Side-chain replacements in a minibinder against ribosomal protein bS6

The target was small ribosomal subunit protein bS6 from Eubacteriales.

Target sequence: MKYELIYIIDTAVEEEERKALIERFNDLIKTNEGAVEKVEEWGKRRLAYPINDKPEGYYVLVNFSAPSSLPKELERILGITEPIMRYLVTRVEEKTSKVKPRSAPAPRAFNRDGEAEAPAAQQPSDEQSAK

Starting binder sequence: HMSPEQRRAFRRRRAKKFRGGRRLVAELKREMKDPGFGHKDFVYYQYSLNIALMDIRLSLRRSKAAGDEELVRDAREVLRLLEEVREELEAHPQ

Predicted structure:
Amino acid sequence: MKYELIYIIDTAVEEEERKALIERFNDLIKTNEGAVEKVEEWGKRRLAYPINDKPEGYYVLVNFSAPSSLPKELERILGITEPIMRYLVTRVEEKTSKVKPRSAPAPRAFNRDGEAEAPAAQQPSDEQSAK
Amino acid sequence: HMSPEQRRAFRRRRAKKFRGGRRLVAELKREMKDPGFGHKDFVYYQYSLNIALMDIRLSLRRSKAAGDEELVRDAREVLRLLEEVREELEAHPQ
């Protein structure tokens, strides 16, 4: 199946470490029966909607093919990788219609006053509110 | 029940999120007028809008739970603006 990954790296990460980080995720895809078809580094961009008070992020887009089991594992590893601010994997349709993101980005949930929500593995909609 | 300090922090954080949502709306409206607005921009803003909508919807629920009617009104207005510009984005010629 074909997928599109977009992820945002904290701009505090230096260029060398960023390159290594990007290569690690590309290698993760390859070693898990996937193939990286395109890597686009969109570079430092101001965050159109701020994440954790950070004004910028380094955007990377990856088109890849993989078994349907890989996206969840990829998201899990992205979610525990400290410099990764946000990520989203979307299944790519071969038709002209656009595919909505399969999982919404999920900030960490805080039951008191909630500044961020925990990364949702799949469907955080029923959770919503510890309030 | 929040302490007075917690309540001030709660309001401050929500107000900041609402300003962020309003800035996103204004920015996207400007960017869509740029002849260079293309597929990358569409994906970037569609993703940004999804994050903002989720975060502001949560803020609305939390503001209701806190009984803060001013924050509820602000959250509803920001959500309306975000939904409106999302429709504009989806209709934007590429």
């Amino acid at each position: 199946m074909k997928y599109e990954l977009i992820y945002i790296i904290d701009t505090a990460v230096e260029e060398e470490e960023r390159k290594a980080l990007i290569e690690r995720f590309n290698d993760l895809i390859k070693t898990n029966e996937g193939a990286v078809e395109k890597v686009e580094e969109w570079g430092k961009r101001r965050l159109a909607y701020p994440i954790n008070d950070k004004p910028e992020g380094y955007y990377v887009l990856v088109n890849f093919s993989a078994p349907s089991s890989l996206p969840k594992e990829l998201e899990r590893i992205l979610g525990i990788t400290e410099p990764i601010m946000r990520y989203l994997v979307t299944r790519v349709e071969e038709k002209t219609s656009k595919v909505k993101p399969r999982s919404a980005p999920a900030p960490r949930a805080f039951n008191r006053d909630g500044e961020a929500e925990a990364p949702a593995a799949q469907q955080p909609s029923d959770e919503q509110s510890a309030k | 029940h929040m302490s007075p300090e917690q309540r001030r922090a709660f309001r401050r954080r929500r107000a900041k999120k609402f300003r962020g949502g309003r800035r996103l709306v204004a920015e996207l409206k400007r960017e869509m007028k740029d002849p260079g607005f293309g597929h990358k921009d569409f994906v970037y803003y569609q993703y940004s809008l999804n994050i903002a909508l989720m975060d502001i919807r949560l803020s609305l629920r939390r503001s209701k739970a806190a009984g803060d009617e001013e924050l509820v009104r602000d959250a509803r207005e920001v959500l309306r603006l975000l939904e409106e510009v999302r429709e504009e984005l989806e209709a934007h010629p590429q």

Every structure and outcome described here was predicted by computation, and none was measured.

1. Binder asparagine 50, on helix 2 and without steady target contact, was changed to aspartate. The mutant ranked level with the starting design, which remained the incumbent, the best design so far. The binder shifted and Asp50 only grazed target Leu88, so the new charge apparently found little to engage.

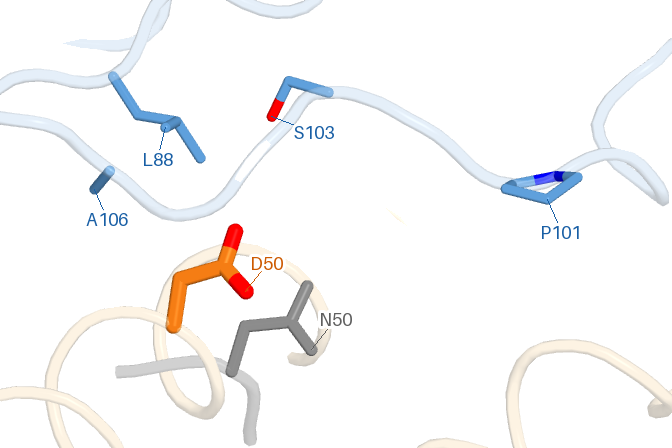
Binder asparagine 50 to aspartate, with the old side chain gray, the new one orange, and target Leu88, Pro101, Ser103 and Ala106 blue. Dashes in these pictures mark polar contacts in a single prediction; the description keeps to bonds found in a majority of the models.

2. Binder arginine 14 on helix 1 was changed to lysine, and arginine 61 on helix 2 to leucine. Neither had touched the target consistently. The pair came out behind in the prediction and was dropped. The mutant could not be placed reliably on the target, a loss the earlier contacts did not explain.

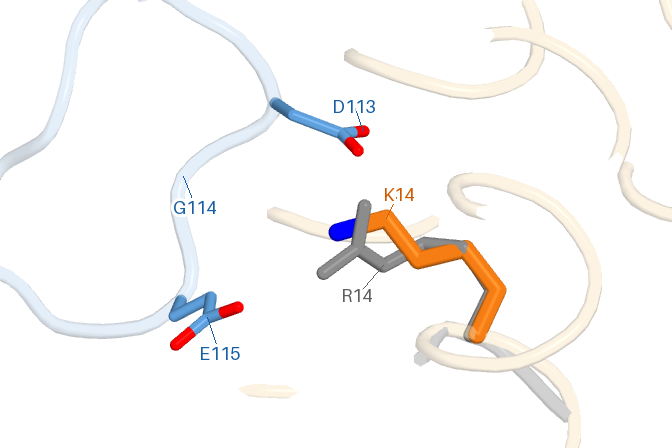
Binder arginine 14 to lysine, overlaid on the earlier pose, with target Asp113, Gly114 and Glu115.

3. Binder leucine 24, which rested against target Ala48 from helix 1, was changed to lysine. This mutant ranked worse and was discarded. No dependable binding arrangement emerged, perhaps because a charged side chain was a poor substitute in a small nonpolar contact.

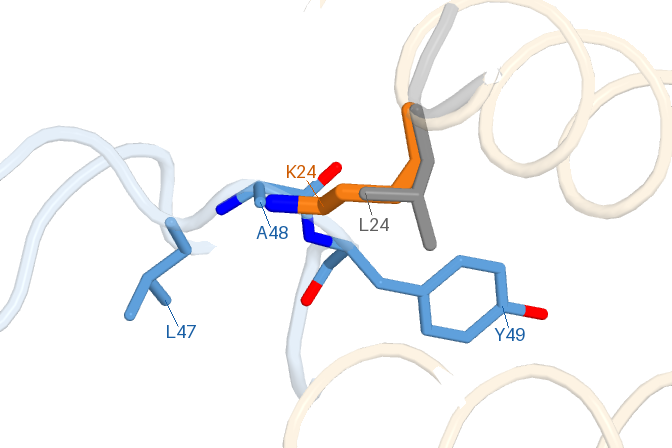
Binder leucine 24 to lysine, overlaid on the earlier pose, with target Leu47, Ala48 and Tyr49.

4. On binder helix 2, glutamine 46 was changed to arginine and asparagine 50 to histidine. Both had lacked a regular target partner. The mutant came out ahead in the prediction and became the incumbent. In its shifted pose, binder Arg46 formed a salt bridge with target Glu4, while His50 made no lasting contact. The charge pair was a plausible cause, although the two replacements were not tested separately.

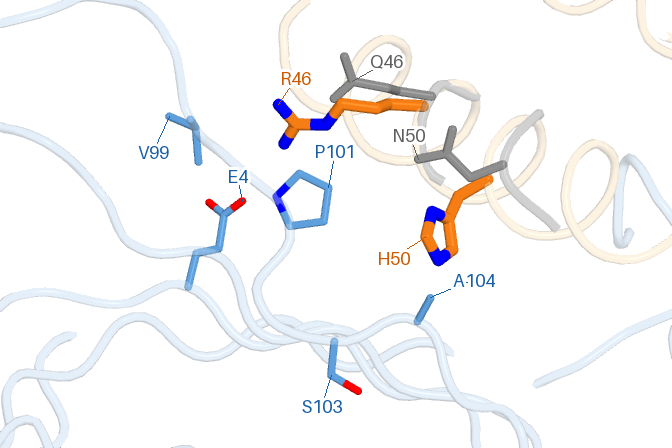
Binder glutamine 46 to arginine and asparagine 50 to histidine, with target Glu4, Val99, Pro101 and Ser103.

5. Binder lysine 17 on helix 1, which brushed target Tyr49, was changed to tyrosine. The replacement was expected to hurt and was not kept. Tyr17 lay against target Tyr49, the pose moved, and binder Asp55 gained a salt bridge with target Arg86. These added contacts did not account for the decline.

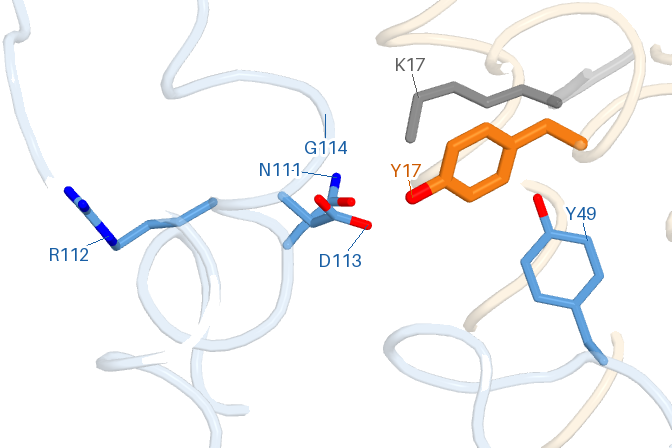
Binder lysine 17 to tyrosine, with target Tyr49, Asn111, Arg112 and Asp113.

6. Binder glycine 21 on helix 1 was changed to serine, and valine 43 on helix 2 to tryptophan. The glycine had just reached target Tyr49, and the valine had packed against target Trp42. The mutant ranked far worse, and the incumbent stood. The prediction gave no trustworthy pose. Both replacements added bulk at the interface, so either might have crowded it.

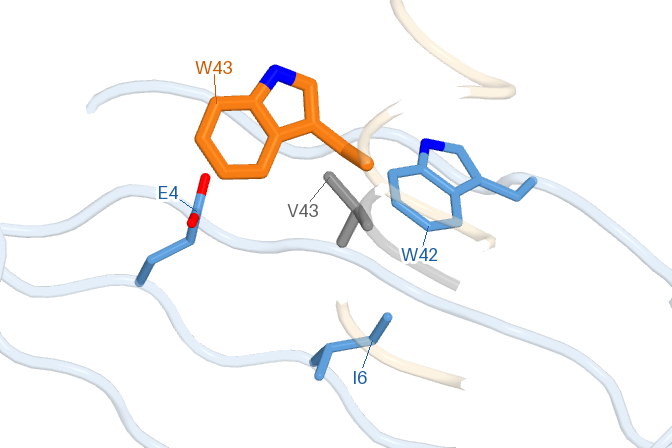
Binder valine 43 to tryptophan, with target Glu4, Ile6 and Trp42.

7. Binder arginine 57 on helix 2 was changed to proline, and arginine 80 on helix 3 to threonine. Neither had a persistent target contact. The ranking was essentially unchanged, and neither replacement was retained. The binder shifted, but both positions stayed disengaged. Proline usually strains a helix, yet no net penalty appeared here.

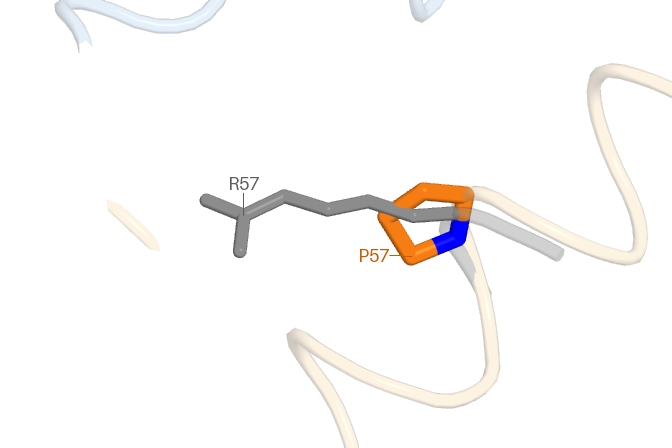
Binder arginine 57 to proline, with the earlier binder overlaid on the new pose and no target residue close enough to draw.

8. Binder arginine 13 on helix 1 was changed to lysine, and arginine 57 to tryptophan. Both had been free of steady target contact. The prediction put the mutant about even with the incumbent, which was kept. In an altered pose, Trp57 met target Pro124 and binder His50 met target Phe110. These contacts with the target's C-terminal stretch seemed to add little.

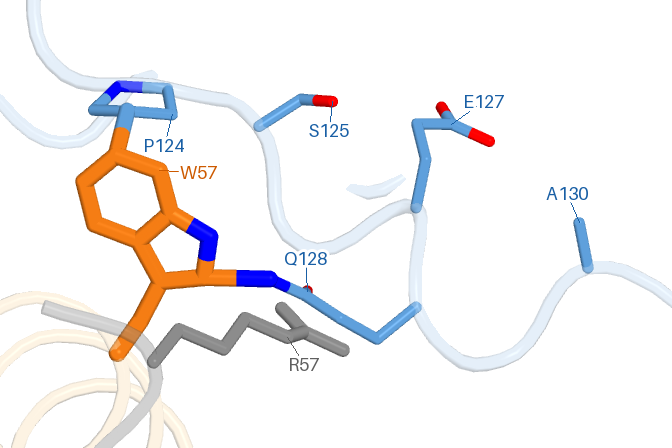
Binder arginine 57 to tryptophan, with target Pro124, Ser125, Glu127 and Gln128.

9. Binder arginine 61, which had no regular partner on the target, was changed to asparagine. The replacement was expected neither to help nor to hurt, and was left out. The pose changed, but Asn61 found no partner either, suggesting that the positive charge here was dispensable.

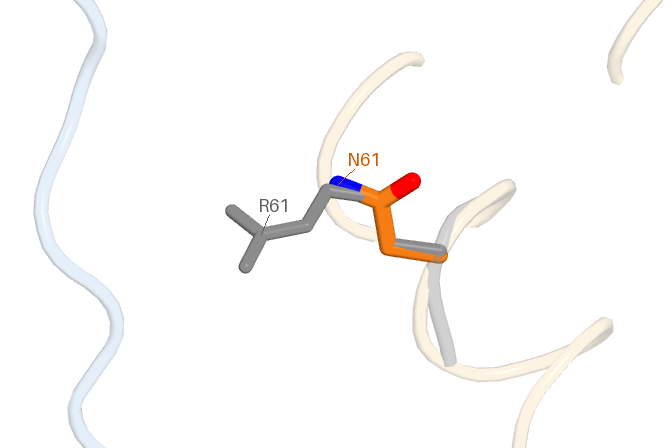
Binder arginine 61 to asparagine, with the earlier binder overlaid on the new pose and no target residue close enough to draw.

10. On binder helix 2, serine 48 was changed to phenylalanine and histidine 50 to tyrosine. The serine had lightly touched target Ala48 and Tyr49, whereas the histidine had no stable contact. The pair came out behind in the prediction and was rejected. The mutant's position on the target was uncertain. A phenyl ring may have been too large for the serine's space, but the tyrosine could also have contributed.

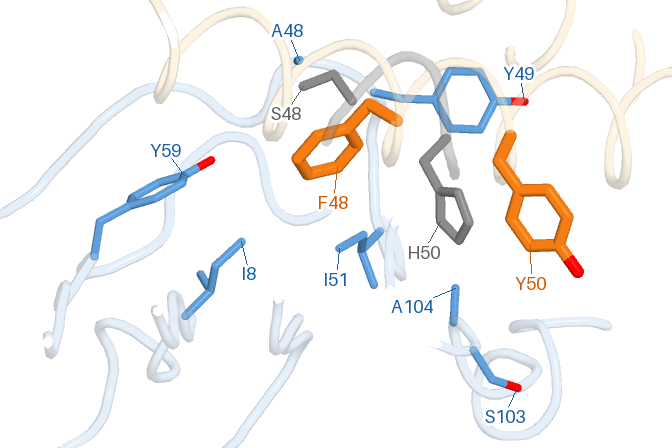
Binder serine 48 to phenylalanine and histidine 50 to tyrosine, with target Ile8, Ala48, Tyr49, Ile51 and Tyr59.

11. Binder tyrosine 47 on helix 2 was changed to phenylalanine. It had packed against target Ile6, Ile8 and Leu88 and hydrogen-bonded to the backbone of target Tyr87. The mutant ranked far better and took over as the incumbent. Phe47 kept those packing partners and also nestled against target Tyr7, Tyr59, Arg86 and Tyr87. As the pose shifted, binder Ile51 gained contact with the target's own Ile51. Removing the hydroxyl probably let the ring settle into a largely nonpolar pocket, where the hydrogen bond may not have repaid the cost of burying a polar group.

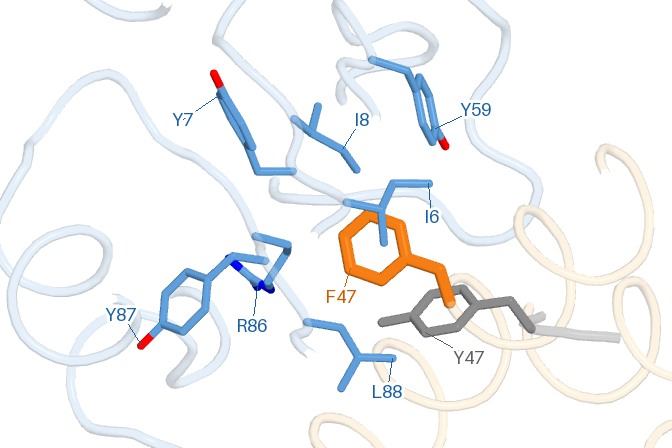
Binder tyrosine 47 to phenylalanine, with target Ile6, Tyr7, Ile8, Tyr59, Arg86, Tyr87 and Leu88.

12. Binder glycine 20 on helix 1, in marginal contact with target Tyr49, was changed to serine. This replacement was expected to help, and it was carried into the new incumbent. Ser20 packed against target Tyr49. The small side chain likely filled a gap, and replacing flexible glycine may also have steadied the helix.

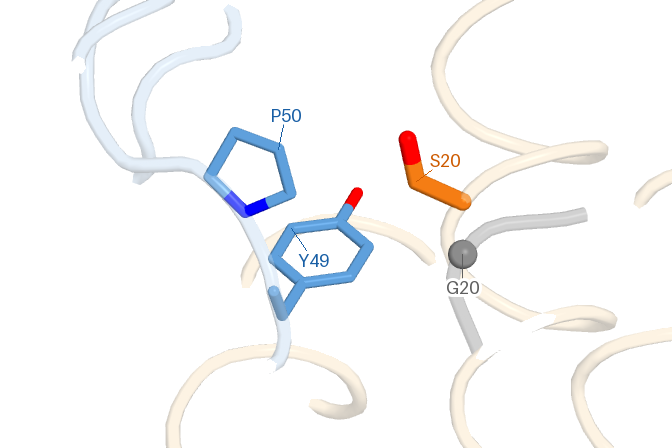
Binder glycine 20 to serine, with target Tyr49 and Pro50.

13. Binder lysine 16 on helix 1 was changed to serine, and phenylalanine 47 to leucine. The lysine had formed a salt bridge with target Asp53, and the phenylalanine had occupied the pocket around target Ile6, Ile8 and Leu88. The mutant ranked about the same, leaving the incumbent in place. Ser16 lost the bridge, and Leu47 touched only target Ile6 and Ile8. Meanwhile binder His39 gained a hydrogen bond to target Glu4, and binder Val43 reached target Ile6. A smaller nonpolar residue thus seemed tolerable at position 47 in this pairing, possibly because the new contacts offset the losses.

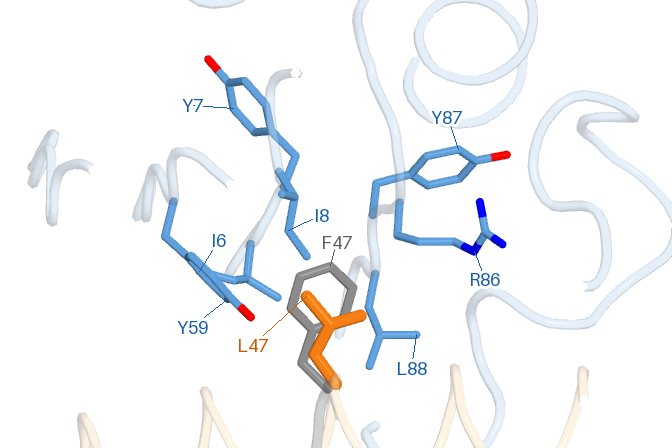
Binder phenylalanine 47 to leucine, with target Ile6, Ile8, Tyr59 and Leu88.

14. Binder histidine 50, which by now leaned on target Leu88, was changed to serine. The prediction showed no clear difference, so histidine stayed. The binder moved and Ser50 scarcely reached target Leu88, implying that this packing mattered little.

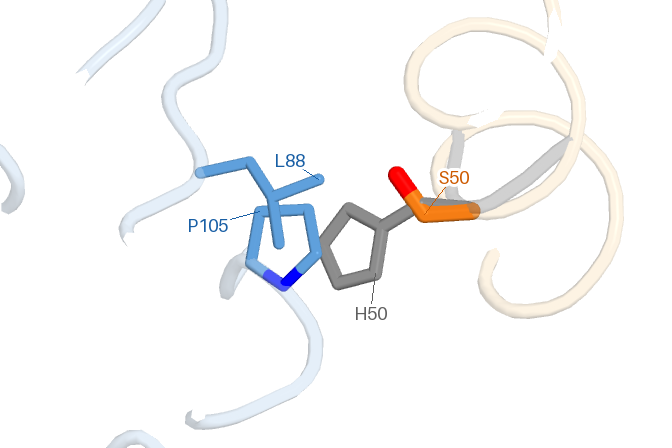
Binder histidine 50 to serine, with the earlier binder overlaid on the new pose beside target Leu88 and Pro105.

15. Binder tyrosine 45 on helix 2, which skimmed target Arg46 and Ala48, was changed to tryptophan. The mutant came out roughly level in the prediction and was not adopted. In a shifted pose, both Trp45 and binder Leu24 packed against target Ala48. There was apparently room for the larger ring, but no net benefit from it.

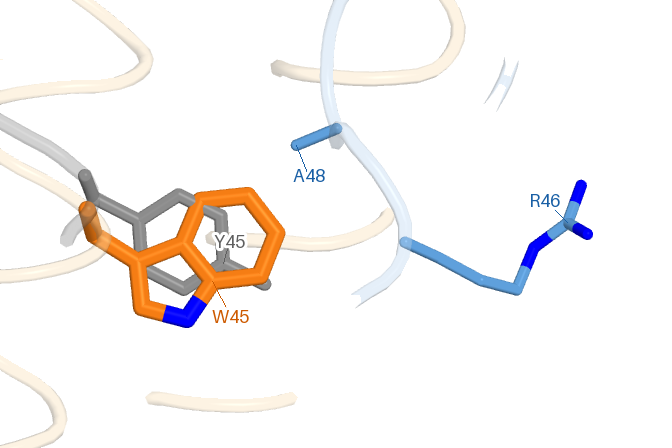
Binder tyrosine 45 to tryptophan, with target Arg46 and Ala48.

16. Binder alanine 9 on helix 1, without sustained target contact, was changed to valine. The ranking hardly moved, and the incumbent was retained. Although the pose shifted, Val9 also stayed unengaged, which probably explained the indifference.

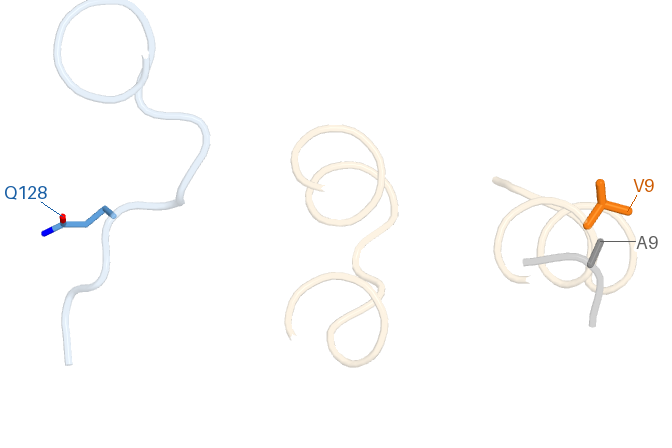
Binder alanine 9 to valine, with target Gln128.

The best design overall was mutant 12, which combined glycine 20 to serine, glutamine 46 to arginine, tyrosine 47 to phenylalanine and asparagine 50 to histidine. It ranked far better than the starting design, and its interface was predicted with confidence.

Final binder sequence: HMSPEQRRAFRRRRAKKFRSGRRLVAELKREMKDPGFGHKDFVYYRFSLHIALMDIRLSLRRSKAAGDEELVRDAREVLRLLEEVREELEAHPQ

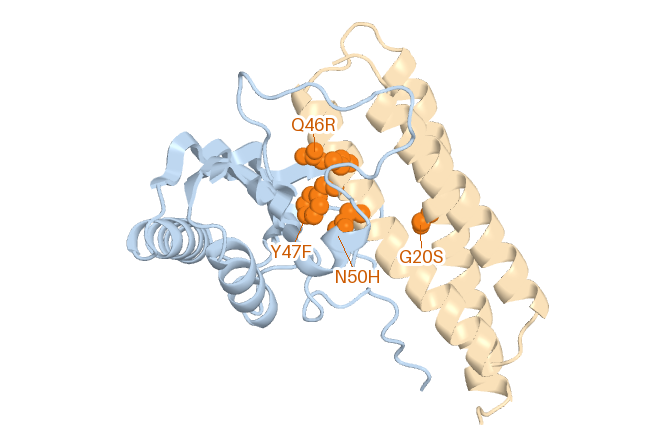
The whole final complex, with the target pale blue, the binder pale orange and the side chains that differ from the start as orange spheres.

The predictions favored an interface carried by binder helix 2, with a nonpolar side chain at position 47 facing target Ile6, Ile8 and Leu88. Phenylalanine was strongly preferred to tyrosine there, and leucine was tolerated in a double mutant. Nearby, binder Val43 and Tyr44 covered target Trp42, and Tyr44 hydrogen-bonded to the backbone of target Arg46 and Ala48. Target Tyr49 formed a second focus, surrounded by binder Ser20, Ala52, Asp55 and Ile56, with serine preferred to glycine at position 20.

Around these patches, the favored design paired opposite charges: binder Arg46 with target Glu4, binder Glu27 with target Arg46, and binder Arg13 and Lys16 with target Asp53. Binder Arg14 and Arg62 also reached target Asp126. Binder position 50 accepted several polar residues.

The predictions disfavored lysine at binder position 24 and tyrosine at 17. They also disfavored added bulk at binder positions 21 and 43 together or 48 and 50 together, and lysine 14 combined with leucine 61, although no single replacement in these pairs could be blamed. Overall, they favored small adjustments of fit at existing contacts over the addition of large aromatic rings.